The target was UPF0102 protein HN659_05780, from Gammaproteobacteria.

Target sequence: MTTQEAGRQAEARAENFLLKKGFSTVNRNYSWKTGEIDLIMEKKDLLVFVEVRLRQNSDYGSGADSVTYSKQTKIINTAKRYLQTSGHKWKSYRFDVVSIGKQIDWIPGAFTLD

Starting antibody Fv, numbered sequentially along each chain: VH: DVQLQESGPSLVKPSQTLSLTCSVTGDSVSRNFWSWIRKFPGNRLEYMGYVEKKGNAYYNPSLKSRISITRDTSKNQYYLDLNSVTTEDTATYYCANLRDGYWGQGTLVTVSA VL: DIVLTQSPATLSVTPGNSVSLSCRASQSIRASLHWYQQKSHESPRLLIKYADELVSGIPSRFRGRGRGTRFRLSINSVETEDFGMYFCQQDSDPHDTFGGGTKLEIK

All structures and effects on binding described here came from a predictive model, not from laboratory experiments.

Round 1 changed heavy Phe33 to Tyr, light Arg30 to Met and light Asp93 to Asn. Phe33, in CDR-H1, lay against target Trp32 and Lys33. Arg30, in CDR-L1, packed on target Tyr69, Thr73 and Ile76 and hydrogen-bonded to Gln72 and the Leu113 backbone. Asp93, in CDR-L3, grazed target Trp32 and Lys80. The variant was superior by the score and became the template, the design on which further mutations were made. Tyr33 and Met30 kept the packing, Met30 without the hydrogen bonds, and Asn93 brushed target Lys33. Methionine plausibly suited that largely nonpolar patch, though no mutation could be credited alone.

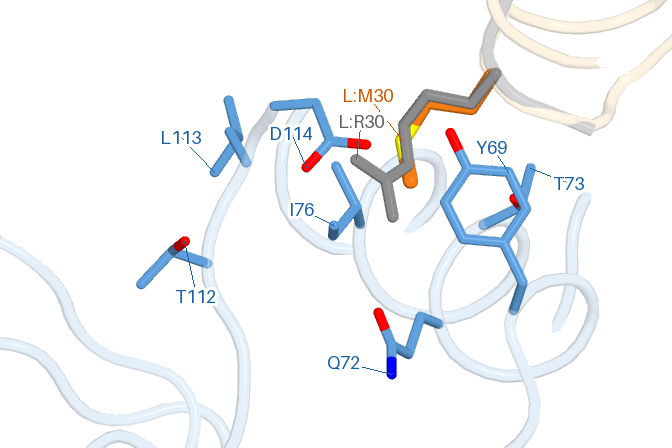
Light Arg30 to Met near target Tyr69, Gln72, Thr73, Ile76 and Leu113, with the old side chain gray, the new one orange and the target blue. These views use one predicted model apiece and draw its polar contacts as dashes; the discussion ignores those that don't recur across predictions.

Round 2 took heavy Tyr50 to Ile and light Met30 to Val. Tyr50, in CDR-H2, rested on target Trp32 and Lys33, while Met30 covered target Tyr69, Thr73 and Ile76. The predicted effect was strongly negative. Ile50 held only Lys33, and Val30 merely skimmed Thr73 and Leu113. Despite new contacts elsewhere, light Ala31 lost its hold on target Thr73. Both replacements probably lacked the necessary reach.

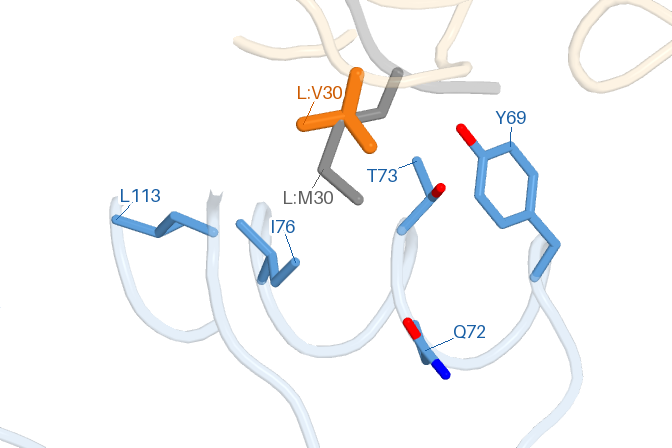
Light Met30 to Val, with target Tyr69, Thr73 and Ile76.

In round 3, light Ala31 went to Tyr, light Ser32 to Leu and light Glu53 to Trp. Ala31 packed on target Tyr69 and Thr73, its backbone hydrogen-bonding to the latter. Ser32 hydrogen-bonded to target Asn77, and Glu53, in CDR-L2, to target Ser70. By the score, this design was far inferior. No reliable pose emerged, but bulkier residues may have crowded the target helix while sacrificing polar contacts.

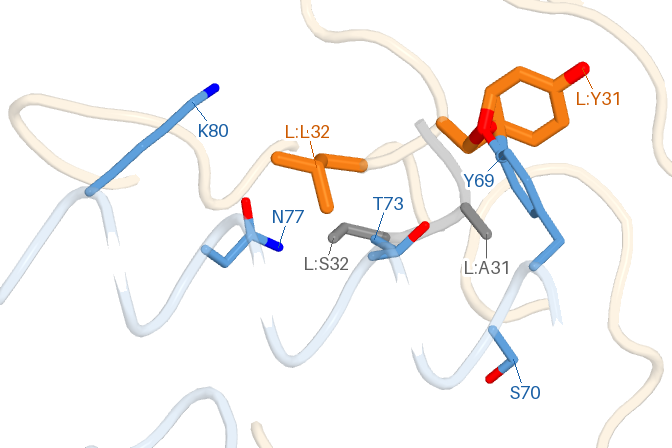
Light Ala31 to Tyr and Ser32 to Leu, with target Tyr69, Thr73 and Asn77.

Round 4 paired heavy Tyr58 to Glu with light Asp91 to Asn. Tyr58, in CDR-H2, had no consistent target contact, and Asp91, in CDR-L3, grazed target Thr34 and Asn77. The predicted effect was positive, and both mutations entered the template. Glu58 formed a salt bridge with target Arg81, Asn91 remained peripheral, and light Tyr50 gained packing on target Thr73. The new charge pair was the likeliest explanation, although it was not isolated.

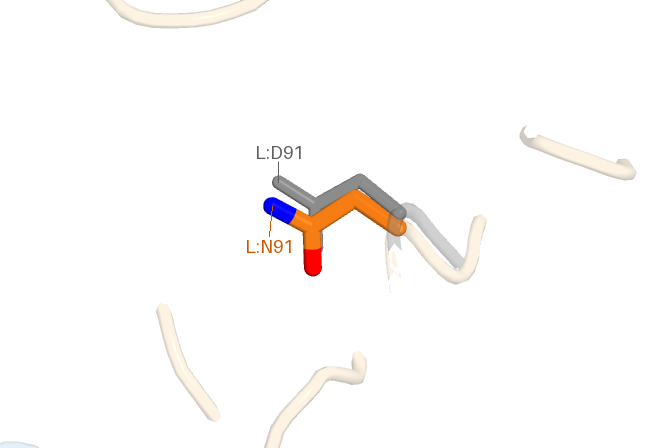
Light Asp91 to Asn, with no target residue near enough to be drawn.

Round 5 returned heavy Tyr33 to Phe and changed light Ser32 to Glu. The tyrosine packed on target Trp32 and Lys33, and the serine bonded to target Asn77. The pair proved far inferior by the score. Both replacements preserved those contacts, and light Asn91 gained target Lys33, but heavy Tyr50 lost Lys33 and light Tyr50 lost Thr73. Accommodating the longer, charged glutamate may have shifted the interface.

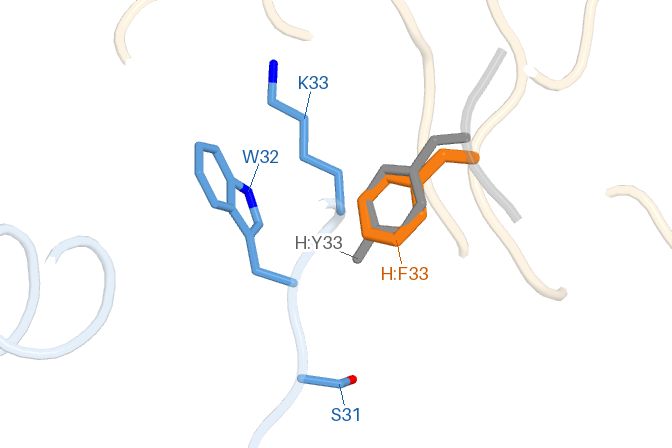
Heavy Tyr33 to Phe, with target Ser31, Trp32 and Lys33.

Round 6 combined heavy Glu58 to Ile with light Ser32 to Thr, altering the partners of target Arg81 and Asn77, respectively. A large negative effect was predicted. Thr32 kept the hydrogen bond, whereas Ile58 only brushed Arg81. Losing the salt bridge probably mattered, and threonine's extra methyl group may also have fitted poorly.

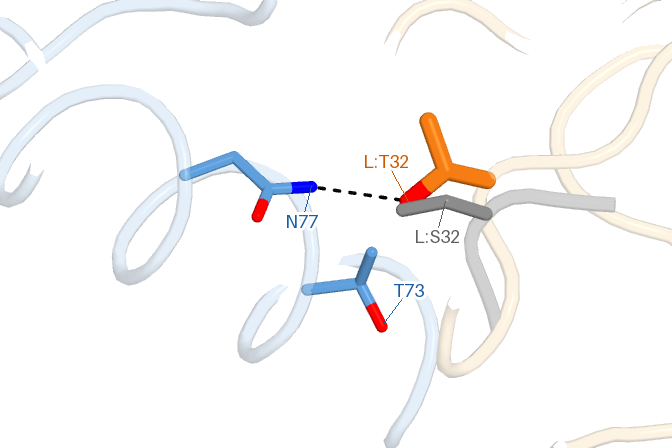
Light Ser32 to Thr, with target Thr73 and Asn77.

In round 7, heavy Tyr50 went to Asn and light Ser32 to Ile. In this template, Tyr50 hydrogen-bonded to target Trp32 and packed on Lys33, while Ser32 bonded to target Asn77. The score rated the variant far inferior. The model could not place it confidently. Asparagine presumably lacked the ring's reach, and isoleucine's side chain could offer no hydrogen bond.

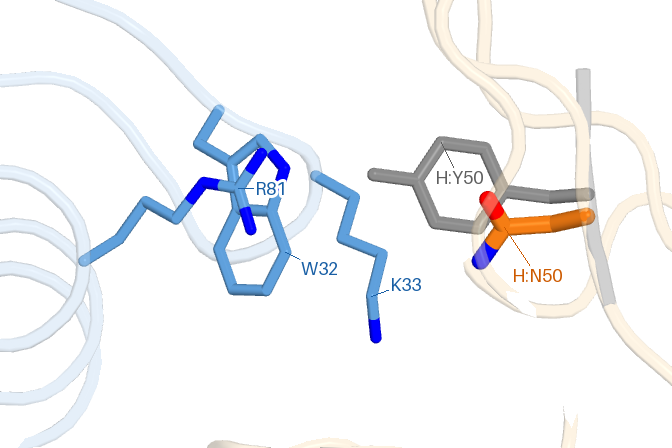
Heavy Tyr50 to Asn, overlaid on the template's pose, with target Trp32, Lys33 and Arg81.

Round 8 changed light Tyr50 to Ser and light Asp96 to Phe. This tyrosine, in CDR-L2, lay across target Ser70, Thr73 and Lys74, and Asp96, in CDR-L3, formed a salt bridge with target Lys33. The predicted effect was sharply negative. Without a dependable pose the cause stayed uncertain, but a broad packing surface and a complementary charge had been removed together.

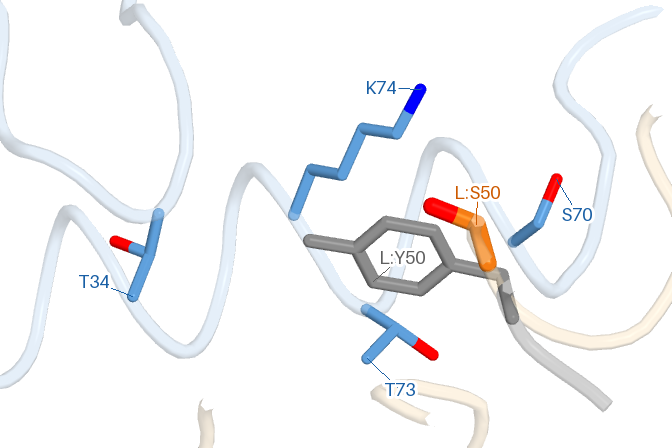
Light Tyr50 to Ser, with target Thr34, Ser70, Thr73 and Lys74.

Round 9 tried light Ala31 to Thr and light Ser32 to Asp, where the old residues met target Tyr69, Thr73 and Asn77. The result was much inferior by the score. Its binding mode was unresolved. This stretch of CDR-L1 approached the helix closely enough for a backbone hydrogen bond, so even modest added bulk or charge may have been hard to accommodate.

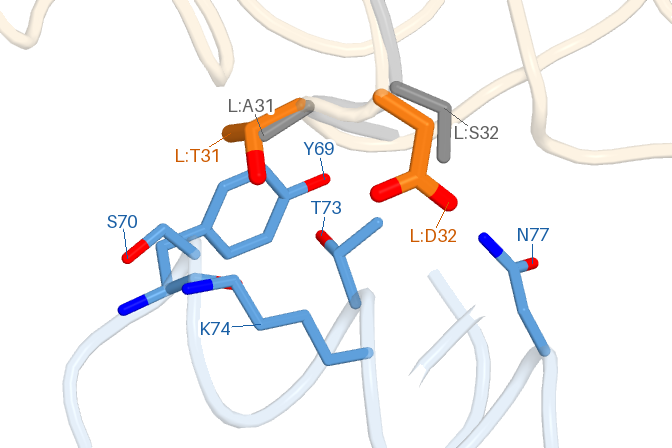
Light Ala31 to Thr and Ser32 to Asp, overlaid on the template's pose, with target Tyr69, Thr73 and Asn77.

Round 10 made one mutation, light Tyr50 to Trp, at the ring covering target Ser70, Thr73 and Lys74. The predicted effect was about neutral, and the template kept tyrosine. Trp50 retained Thr73 and Lys74 and traded Ser70 for Thr34, suggesting that either ring could cover this surface.

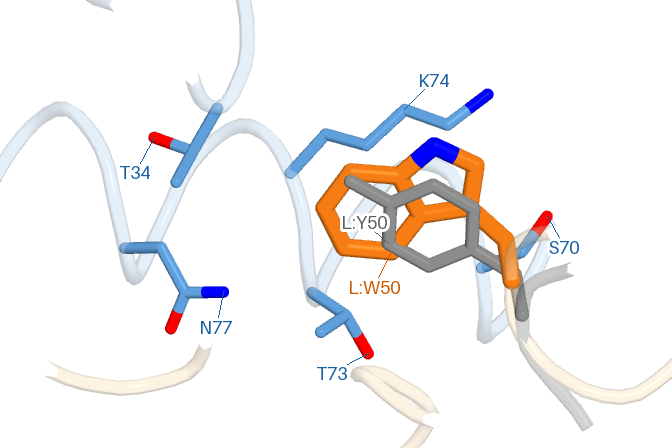
Light Tyr50 to Trp, with target Thr34, Ser70, Thr73 and Lys74.

Round 11 brought heavy Tyr33 to Trp, heavy Glu58 to Thr and light Asn93 to Ile. Tyr33 packed on target Trp32 and Lys33, Glu58 paired with target Arg81, and Asn93 grazed target Trp32. The combination was inferior by the score. Heavy Trp33 added target Ser31, and Ile93 skimmed target Asn77, Lys80 and Gln84. However, Thr58 had no lasting contact, and heavy Tyr50 exchanged its hydrogen bond to target Trp32 for packing. Extra packing around that tryptophan and Lys33 apparently did not compensate for the lost polar interactions.

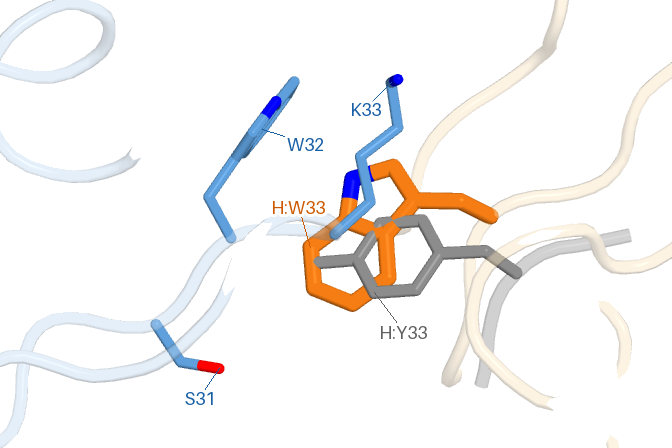
Heavy Tyr33 to Trp, with target Ser31, Trp32 and Lys33.

Round 12 changed only light Ser92 to Asn, at a CDR-L3 position in slight contact with target Asn77. The predicted effect was negative. Asn92 made the same marginal contact, so the contacts did not explain the difference.

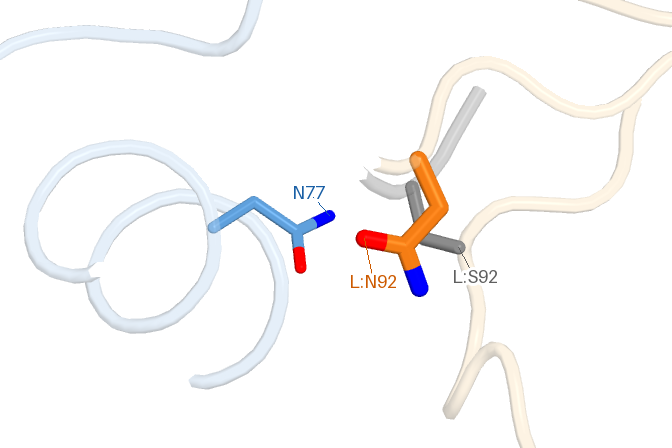
Light Ser92 to Asn, with target Asn77.

Round 13 took heavy Tyr50 to Lys and light Tyr50 to Phe. The heavy tyrosine engaged target Trp32 and Lys33, and the light one target Ser70, Thr73 and Lys74. By the score, the design was greatly inferior. No trustworthy pose was obtained. Lysine, which removed a ring and put positive charge near target Lys33, was the likelier cause, though the conservative phenylalanine could not be cleared.

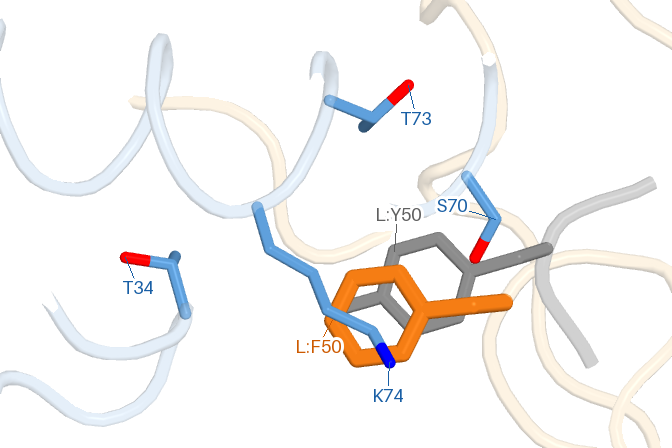
Light Tyr50 to Phe, with target Thr34, Ser70, Thr73 and Lys74.

Round 14 joined heavy Arg99 to Asn with light Tyr50 to Pro. Arg99, in CDR-H3, formed a salt bridge with target Glu36, and Tyr50 spanned target Ser70, Thr73 and Lys74. The effect was predicted to be negative. Asn99 just reached target Lys33, and Pro50 only grazed Ser70. Losing the charge pair, the aromatic packing or both could account for this.

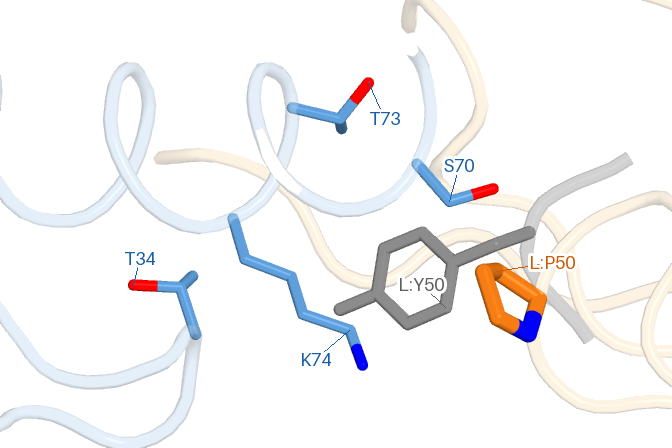
Light Tyr50 to Pro, with target Thr34, Ser70, Thr73 and Lys74.

Round 15 changed light Pro94 to Ala in CDR-L3, where the proline made only glancing contact with target Trp32. This variant was superior by the score and became the template. Ala94 packed on Trp32, and the backbone of neighboring light Asn93 gained a hydrogen bond to target Lys33. Removing proline's ring constraint probably let the loop settle closer.

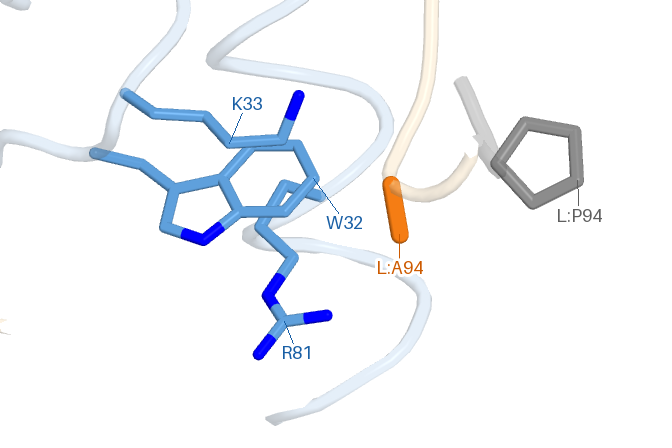
Light Pro94 to Ala, with target Trp32, Lys33 and Arg81.

Round 16 tested heavy Tyr33 to Thr and light Ser32 to Trp, replacing the ring against target Trp32 and Lys33 and the hydroxyl bonded to target Asn77. The predicted effect was heavily negative. The complex had no confident arrangement. Threonine may have left a gap while tryptophan crowded the helix.

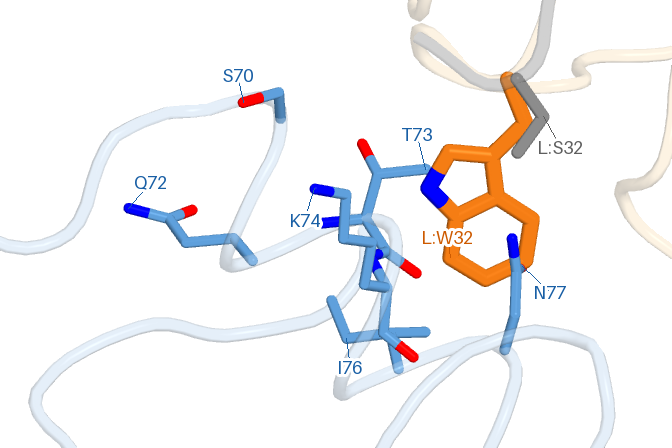
Light Ser32 to Trp, overlaid on the template's pose, with target Thr73, Lys74 and Asn77.

The best design came from round 15, with a confidently predicted interface, and was far superior to the start by the score. It carried heavy Tyr33 and Glu58 and light Met30, Asn91, Asn93 and Ala94.

Final sequences: VH: DVQLQESGPSLVKPSQTLSLTCSVTGDSVSRNYWSWIRKFPGNRLEYMGYVEKKGNAEYNPSLKSRISITRDTSKNQYYLDLNSVTTEDTATYYCANLRDGYWGQGTLVTVSA VL: DIVLTQSPATLSVTPGNSVSLSCRASQSIMASLHWYQQKSHESPRLLIKYADELVSGIPSRFRGRGRGTRFRLSINSVETEDFGMYFCQQNSNAHDTFGGGTKLEIK

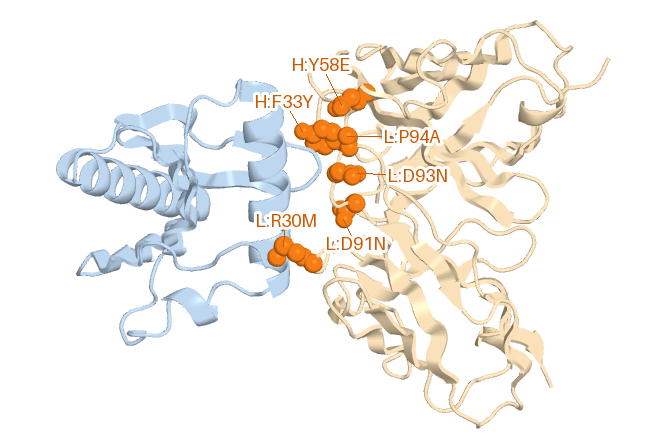
The whole final complex, with the target pale blue, the binder pale orange and side chains differing from the start as orange spheres.

The predictions favored a binder that held two target regions. Around target Trp32 and Lys33, they favored tyrosines at heavy 33 and 50, an acid at light 96 to meet the lysine, and alanine over proline at light 94. Heavy Arg99 also packed on Lys33 in the final model. Along the helical face from target Tyr69 to Arg81, they favored a long nonpolar side chain at light 30, small Ala31 and Ser32 in the light chain, tyrosine or tryptophan at light 50, and glutamate at heavy 58 opposite Arg81. Light Glu53 bonded to target Ser70, and light framework Arg67 packed on Tyr69.

The predictions argued against enlarging light 31 or 32, replacing the contacting rings with nonaromatic residues, breaking salt bridges, or putting asparagine at light 92. Most of these warnings rested on combined mutations, so they were firmer as patterns than as verdicts on single residues.